Interviewer: What surface does the binder cover on this cystatin domain-containing protein from Percomorphaceae? These are the starting sequences.

Target: MMGLKTLLLVSLLAVLSDRSVAGSHRGGRLMPGAPFNISRNDRGLQQVVLTTTYSFNNQSNDAFLFRPSAIRRAQRQIVKGIRYIVDLEISRTVCRKRDHDNILSKCDFQPEGRLHQTFQCHFEVWLIPWQQETKILVFLCGP

Binder: ELELTLSQAKALVAWVARFGTKPEKKQAARAVKRAYERAKSDKSYRKALEKLLAKLGFSPFSDID

The two are predicted to dock like this:
């Protein structure tokens, strides 16, 4: 963690989470603020969901692209950065992964039938604005 | 409780101003105001914190809740 100047700014974020003495001594780990529920239409959430969907498709061996079909729950914490906690359904589309001209948001979902597939996913993502980083902390998907 | 430099706080506040909800903006503003009130003798630091409050839609004299 940062040096002595950081302790003055720690008070900034300690106020955001100041309901608990659970924390560390100076220079150690700090207590995060409570998460807020956020709208499924939240602009920042939509960007994070697209990022995690892209990661899913990049790791998938499926012939078709998947995209979000429902956001069941979304929470956000303002901590050392921004932490998202998302429960999400991701469903197979008609767009083939190998096609290079796909615009994922325009890909229709597979109709009910043999090719229809939905995964229940849980993502935790950490945005670090001063490092321009996005880290996927948790990525769990199942049928 | 998190340890942030002023530069990191500026980046976080810029993010909250752009993407944050009203409760998140208020939460951040309360934290900045407390830091402002503790920084009694550091004039340039207080000015930097006033700018952060302004980005969130508050002044040092605002009643945030």

Designer: The helical minibinder starts against the target's hydrophobic N-terminal stretch and a patch of strands and loops bearing Phe36, Ile78, Ile82 and Trp130, with Arg43 and Arg76 alongside. All structures and effects on binding here come from computer prediction, not measurement.

Interviewer: What does Q27D do, in the binder's second helix?

Designer: Predicted binding is weaker, so the start remains the working design. Gln27 hydrogen-bonds to the backbone of target Leu16 and rests against that residue and Phe36. Aspartate only grazes Phe36, probably because it is shorter and its charge suits these nonpolar neighbours poorly.

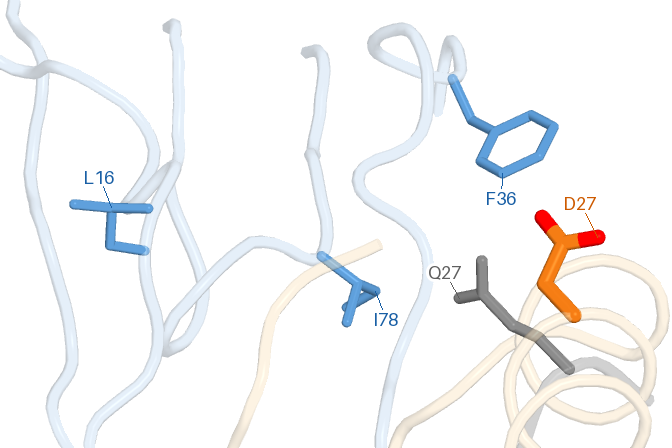
Q27D near target Leu16, Phe36 and Ile78, with the old side chain gray, the new one orange and target residues blue. These views use one predicted model apiece and draw its polar contacts as dashes; a bond that most other predictions lack is treated as absent in the text.

Interviewer: And S62D, in the binder's tail?

Designer: It is predicted to be harmless, but offers no gain and is not kept. The binder shifts, yet neither serine nor aspartate has a lasting contact with the target.

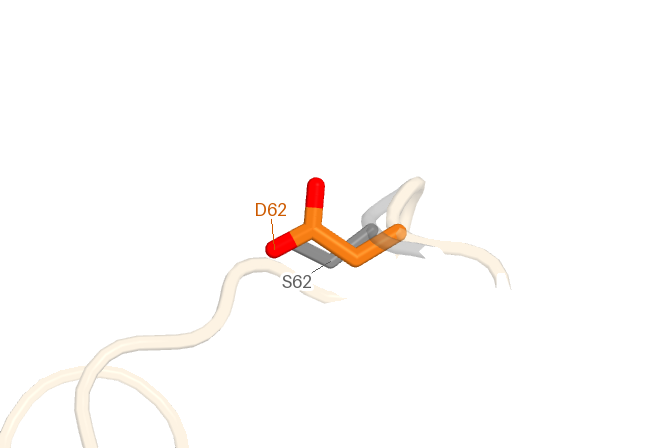
S62D, with the old binder laid onto the new pose and no target residue close enough to draw.

Interviewer: How about I64L, further along?

Designer: The mutant is about level by the score and is set aside. Neither side chain engages the target. The pose moves and binder Glu3 gains a salt bridge to target Arg29, without apparent benefit.

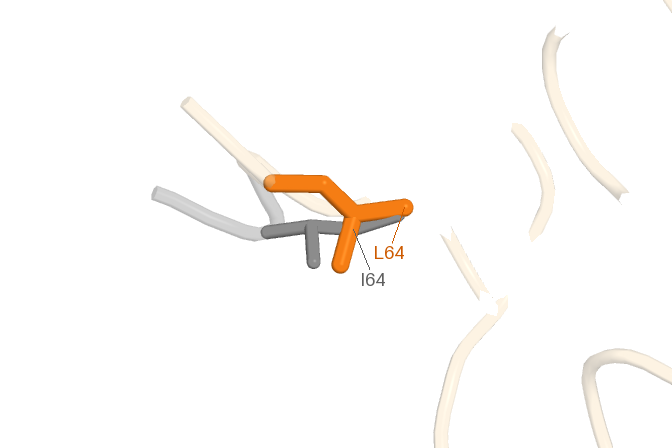
I64L, with the old binder overlaid on the new pose and no target residue within drawing range.

Interviewer: What happens with L4P/L6V/R34V?

Designer: It comes out behind in the prediction. In the binder's short strand, Leu4 loses target Leu13, Lys80 and Trp130, while Leu2 leaves Val79 and Lys80. The helical positions 6 and 34 lose target Leu9 and Val15, respectively. Proline lacks the backbone NH used in strand pairing, but the blame cannot be assigned to one replacement.

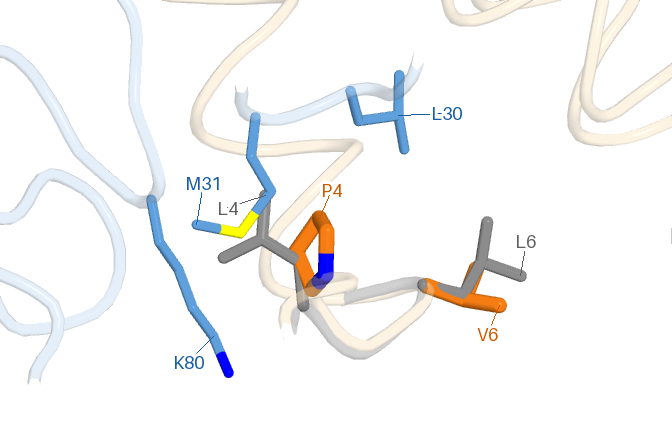
L4P and L6V near target Leu30, Met31 and Lys80, with the old binder laid onto the new pose.

Interviewer: What about R18E, in the first helix?

Designer: Predicted binding is stronger, and this becomes the working design. Binder Arg18 puts a positive charge beside target Arg43. Glutamate keeps the backbone hydrogen bond to that residue and adds a salt bridge. Turning repulsion into attraction is the likely reason, though the pose also shifts.

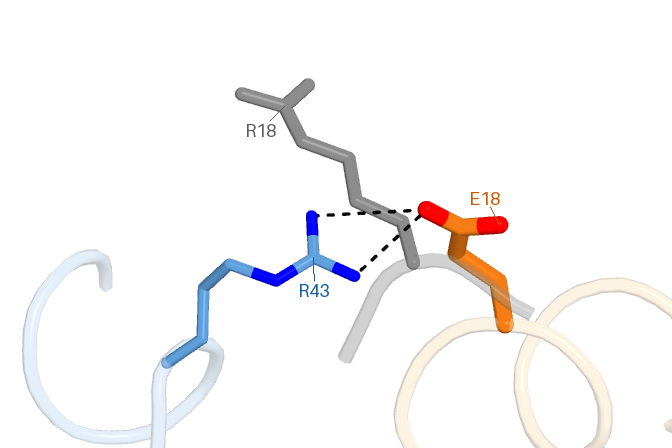
R18E beside target Arg43.

Interviewer: And T21N, in the loop after that helix?

Designer: Predicted binding is about the same, so threonine stays. It brushes target Asp42 and Arg76, while asparagine brushes only Arg76. As the binder moves, its Glu3 picks up target Arg29 and Lys80, and its Gln27 leaves Phe36.

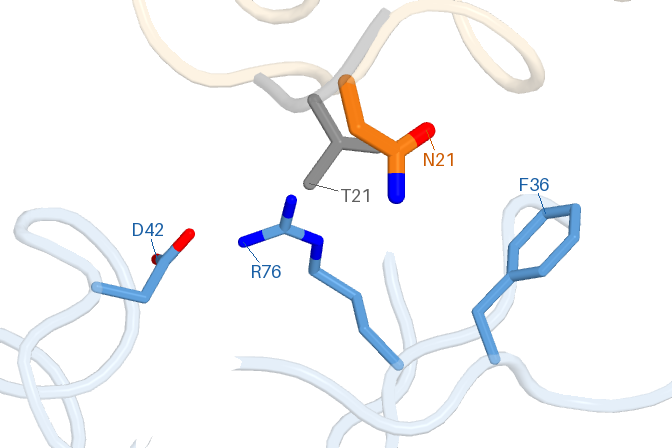
T21N with target Phe36, Asp42 and Arg76.

Interviewer: How does L4V/Q8I/Q27I fare?

Designer: It is far inferior by the score, and no reliable placement of the binder emerges. In the working design, Leu4 lies against target Lys80 and Trp130, Gln8 against Trp130, and Gln27 against Phe36. All become beta-branched residues, which tend to suit helices poorly, a possible problem at 8 and 27. Their separate effects are unknown.

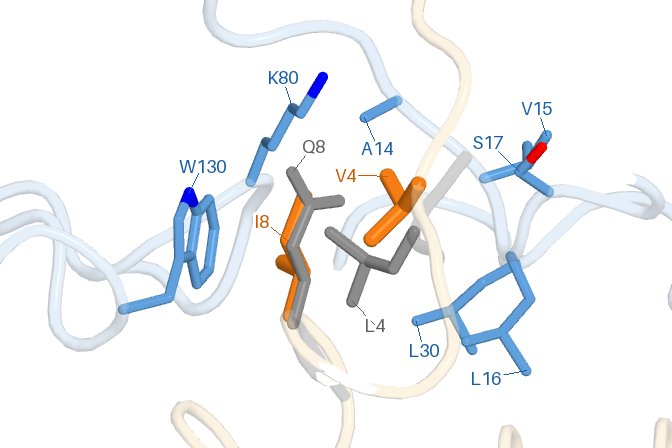
L4V and Q8I laid onto the earlier pose, with target residues including Leu30, Lys80 and Trp130.

Interviewer: And L4G/A11L/F19L?

Designer: Predicted binding is much weaker. Glycine gives up Leu4's hold on target Lys80 and Trp130, and binder Leu2 loses Val79. Leu11 meets target Pro129 and Trp130, as alanine does. Leu19 lacks phenylalanine's packing against target Arg43 and Gly44, making a backbone hydrogen bond to Arg76 instead. Lost packing at 4 or 19 could be responsible.

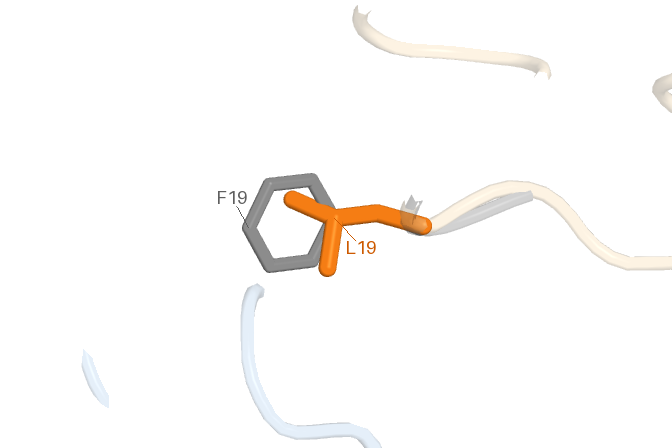
F19L, with the old binder laid onto the new pose and no target residue near enough to show.

Interviewer: What does R38Y do, in the second helix?

Designer: It is predicted to be harmless, and is not carried forward. In the working design, Arg38 lies along target Gly27 and Gly28 and hydrogen-bonds to the Gly27 backbone. Tyrosine holds no contact in the shifted pose, suggesting that these interactions are dispensable.

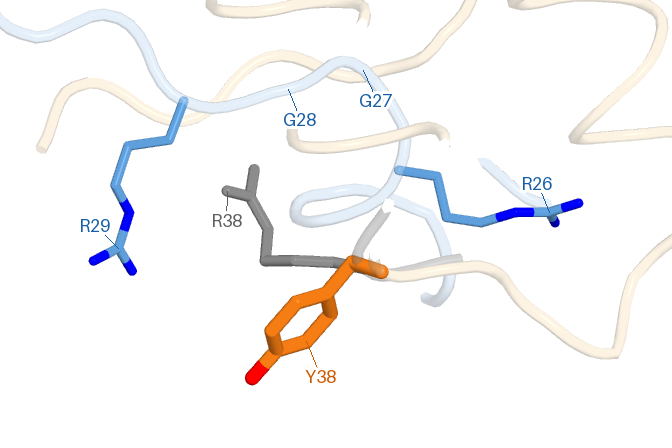
R38Y near target Arg26, Gly27, Gly28 and Arg29.

Interviewer: And E24L, earlier in that helix?

Designer: This mutant comes out far behind in the prediction, without a trustworthy pose. Binder Glu24 lies against target Phe36 and Ile78 while forming a salt bridge with Arg76. Leucine could supply nonpolar surface but cannot pair with arginine, so the charge probably helps locate the binder.

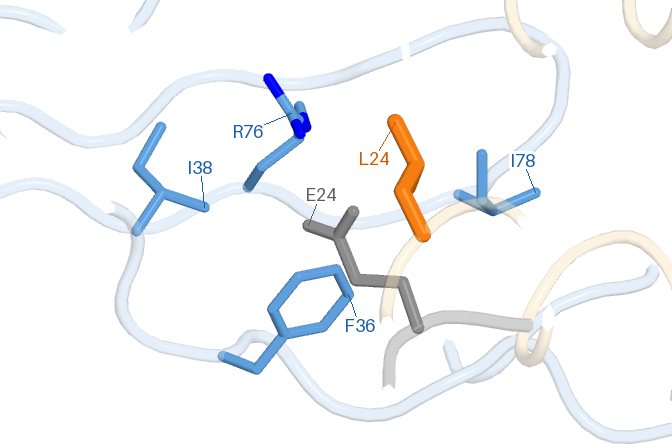
E24L with target Phe36, Ile38, Arg76 and Ile78.

Interviewer: What about A28L, one helical turn along?

Designer: It is predicted to be helpful and joins R18E in the working design. Alanine has no steady partner, whereas leucine reaches target Leu30, plausibly burying more hydrophobic surface. The pose adjusts, also bringing binder Trp15 against target Pro129.

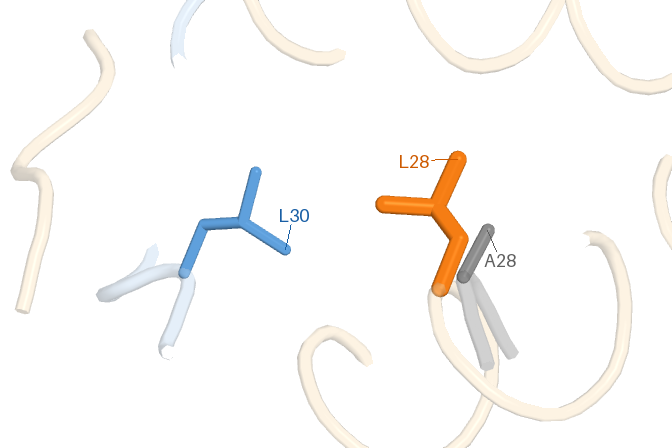
A28L beside target Leu30.

Interviewer: What comes of E1D/F19R/Q27W?

Designer: Predicted binding is far weaker. At the binder's tip, Asp1 still touches target Arg29 but loses glutamate's salt bridge to it and contact with Met31. Trp27 trades target Phe36 for Met31, Pro32, Gly33 and Ile78. Arg19 replaces packing on target Arg43 with a nearby like charge, despite a backbone hydrogen bond to Arg76, and binder Glu18 loses its backbone bond to Arg43. Repulsion is a plausible contributor, but is not isolated.

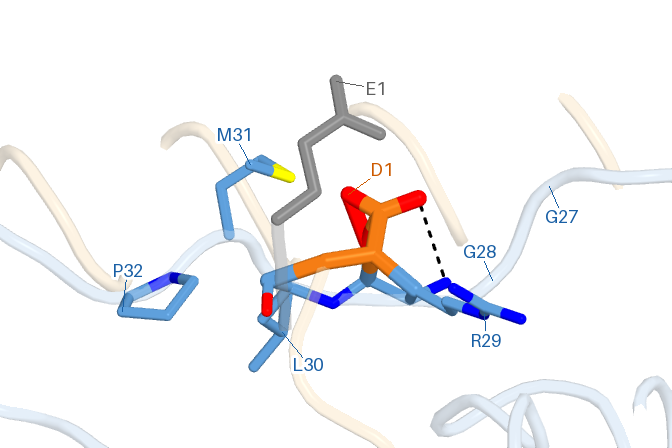
E1D beside the target stretch from Gly27 to Pro32, including Arg29 and Met31.

Interviewer: And L12P, within the first helix?

Designer: The replacement is predicted to be very harmful. Binder Leu12 sits against target Ile78, Gly81 and Ile82, while proline touches only Trp130. The binder's strand also slips, with Leu4 replacing Leu2 as the backbone partner of target Leu30. Proline probably both distorts the helix and leaves the hydrophobic patch uncovered.

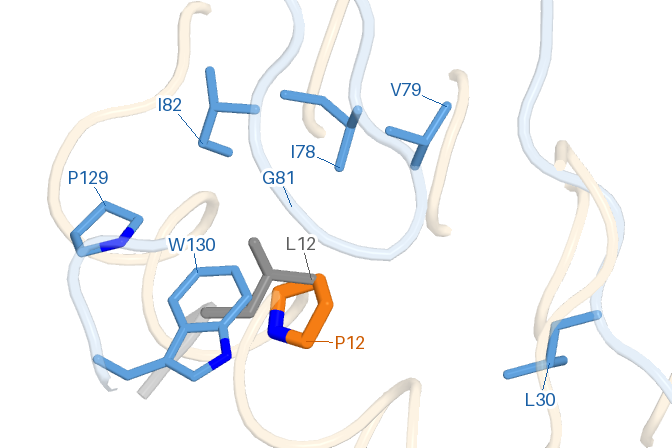
L12P among target residues including Ile78, Gly81, Ile82 and Trp130.

Interviewer: How about Y45F, in the third helix?

Designer: It is far inferior by the score. Binder Tyr45 rests on target Arg26 and hydrogen-bonds to the backbones of Arg26 and Gly28. Phenylalanine, lacking the hydroxyl, keeps none of this. In the altered pose, binder Leu2 leaves target Leu30 and Gln27 gains Ile78. These changes alone do not establish why the drop is so large.

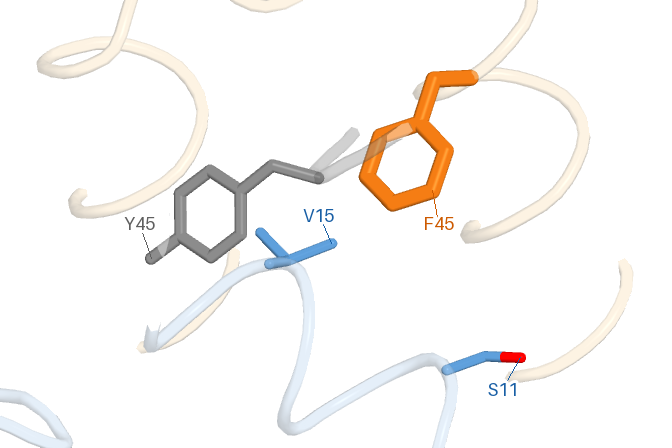
Y45F near target Ser11 and Val15, with the old binder laid onto the new pose.

Interviewer: What does T5L/Q8F/A11L give?

Designer: Much weaker predicted binding, with no dependable pose. In the working design, Thr5 skims target Gly27, Gln8 meets Trp130, and Ala11 fits against Pro129 and Trp130. Larger side chains may crowd that target loop, though no single replacement can be blamed.

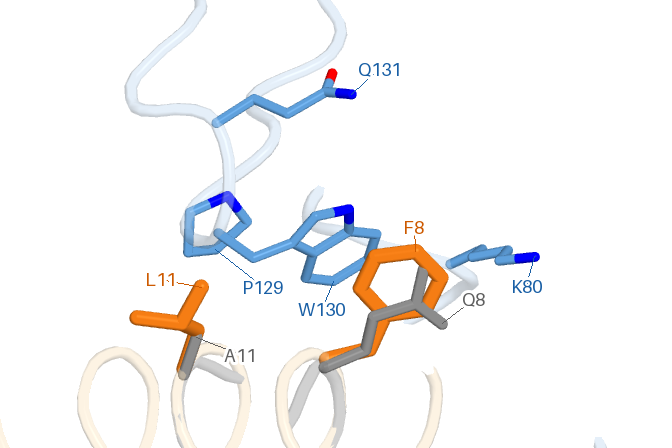
Q8F and A11L laid onto the earlier pose, with target Lys80, Pro129, Trp130 and Gln131.

Interviewer: And Y45L?

Designer: It comes out about even in the prediction, so tyrosine stays. Leucine also loses the contacts with target Arg26 and Gly28. The binder shifts, with Glu1 leaving target Arg29 and Met31, and Leu2 losing its backbone bond to Leu30. The missing hydroxyl therefore cannot by itself account for the phenylalanine result, and the contacts leave the difference unexplained.

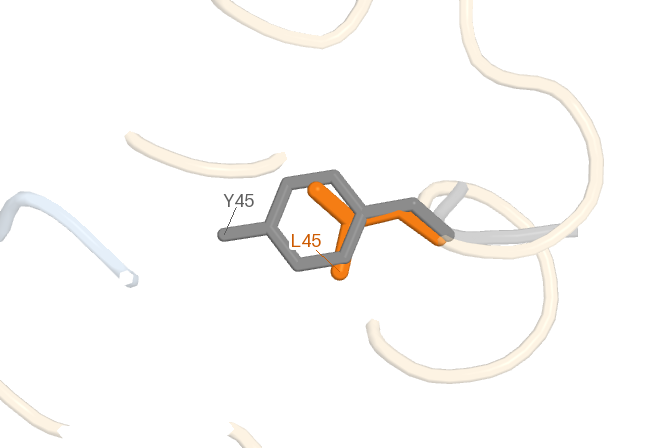
Y45L, with the old binder overlaid on the new pose and no target residue close enough to appear.

Interviewer: What about P23F, at the start of the second helix?

Designer: Predicted binding is weaker. Both side chains touch target Phe36, but binder Gln27 now loses that residue and Trp15 loses target Pro129. The larger ring may disturb neighbouring packing, or proline may be better at starting the helix.

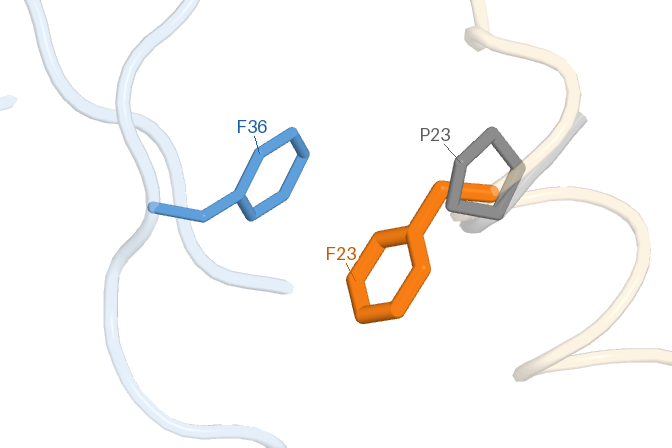
P23F beside target Phe36.

Interviewer: And E3Q/L6V/A9L?

Designer: It comes out ahead in the prediction and becomes the working design. Glu3 only brushes target Gly28, Arg29 and Lys80, whereas Gln3 hydrogen-bonds to Arg29 and makes a backbone bond with Lys80. Val6 settles against target Arg26, which leucine merely grazes. Leu9 only skims target Gly27 and Gly28, where alanine packs on Gly27.

Elsewhere, binder Gln27 exchanges target Phe36 for Leu30 and backbone hydrogen bonds to Met31 and Ile78. Binder Leu2 loses its packing on Leu30, and Trp15 leaves Pro129. The new hydrogen bonds may help, but the credit belongs to the set.

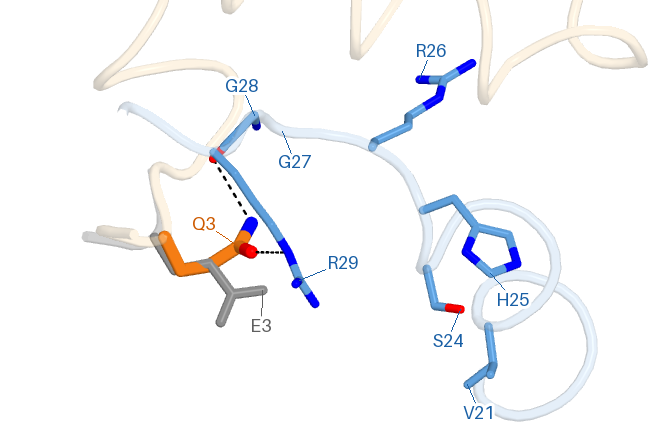
E3Q with target residues including Arg26, Gly28 and Arg29.

Interviewer: How does L12M fare?

Designer: It is predicted to be harmless, with no advantage, so leucine stays. Methionine keeps target Gly81 and Ile82 and exchanges Ile78 for Pro129 and Trp130, while binder Leu28 loses target Leu30. Unlike proline, this flexible hydrophobic residue suits a helix, which may be why it is tolerated.

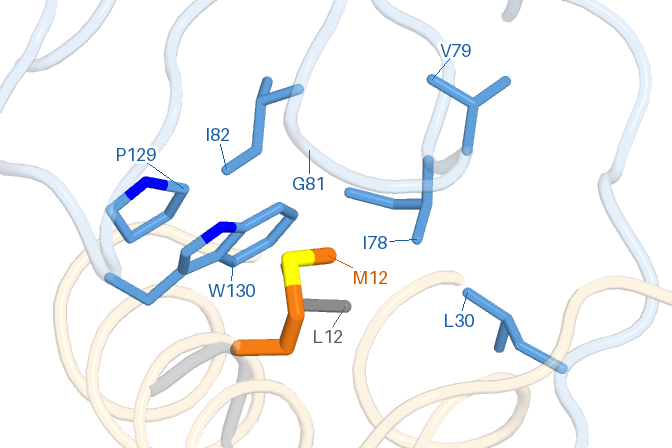
L12M with target residues including Ile78, Ile82, Pro129 and Trp130.

Interviewer: Which design is best overall?

Designer: The one carrying E3Q/L6V/A9L/R18E/A28L. Its predicted binding is far stronger than the start's, and its interface is modelled with confidence.

Final binder: ELQLTVSQLKALVAWVAEFGTKPEKKQLARAVKRAYERAKSDKSYRKALEKLLAKLGFSPFSDID

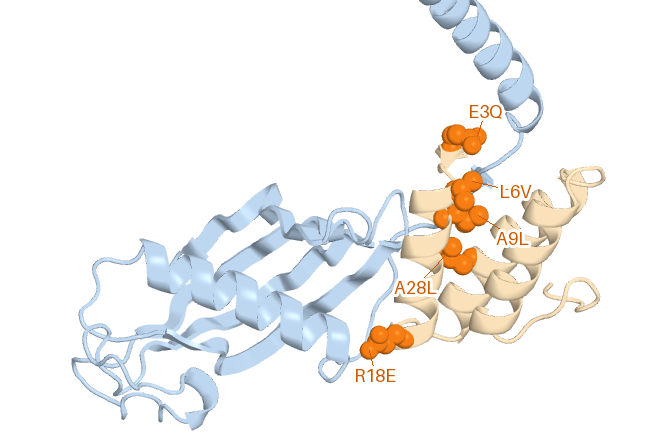
The final complex, with the target pale blue, the binder pale orange and side chains that differ from the start as orange spheres.

Interviewer: What does this target want from a binder?

Designer: The predictions favor acidic residues at binder positions 18 and 24, facing target Arg43 and Arg76. They favor hydrophobic cover too: leucine or methionine at 12 over target Gly81 and Ile82, and leucine at 28 against Leu30. In the final model, binder Trp15 covers target Arg76, Ile82 and Leu127, Phe19 rests on Arg43, and Gln27 bonds to the target's backbone. The binder's Leu2 and Leu4 pair backbone to backbone with target Leu30 and Gly28, while Gln3 reaches Arg29.

The predictions argue against positive charge near target Arg43 and, in the binder, against proline at 12, leucine at 24, aspartate at 27 and phenylalanine at 23 or 45. Replacing Leu4 or enlarging the residues facing target Trp130 also looks risky, although that evidence comes only from combined replacements.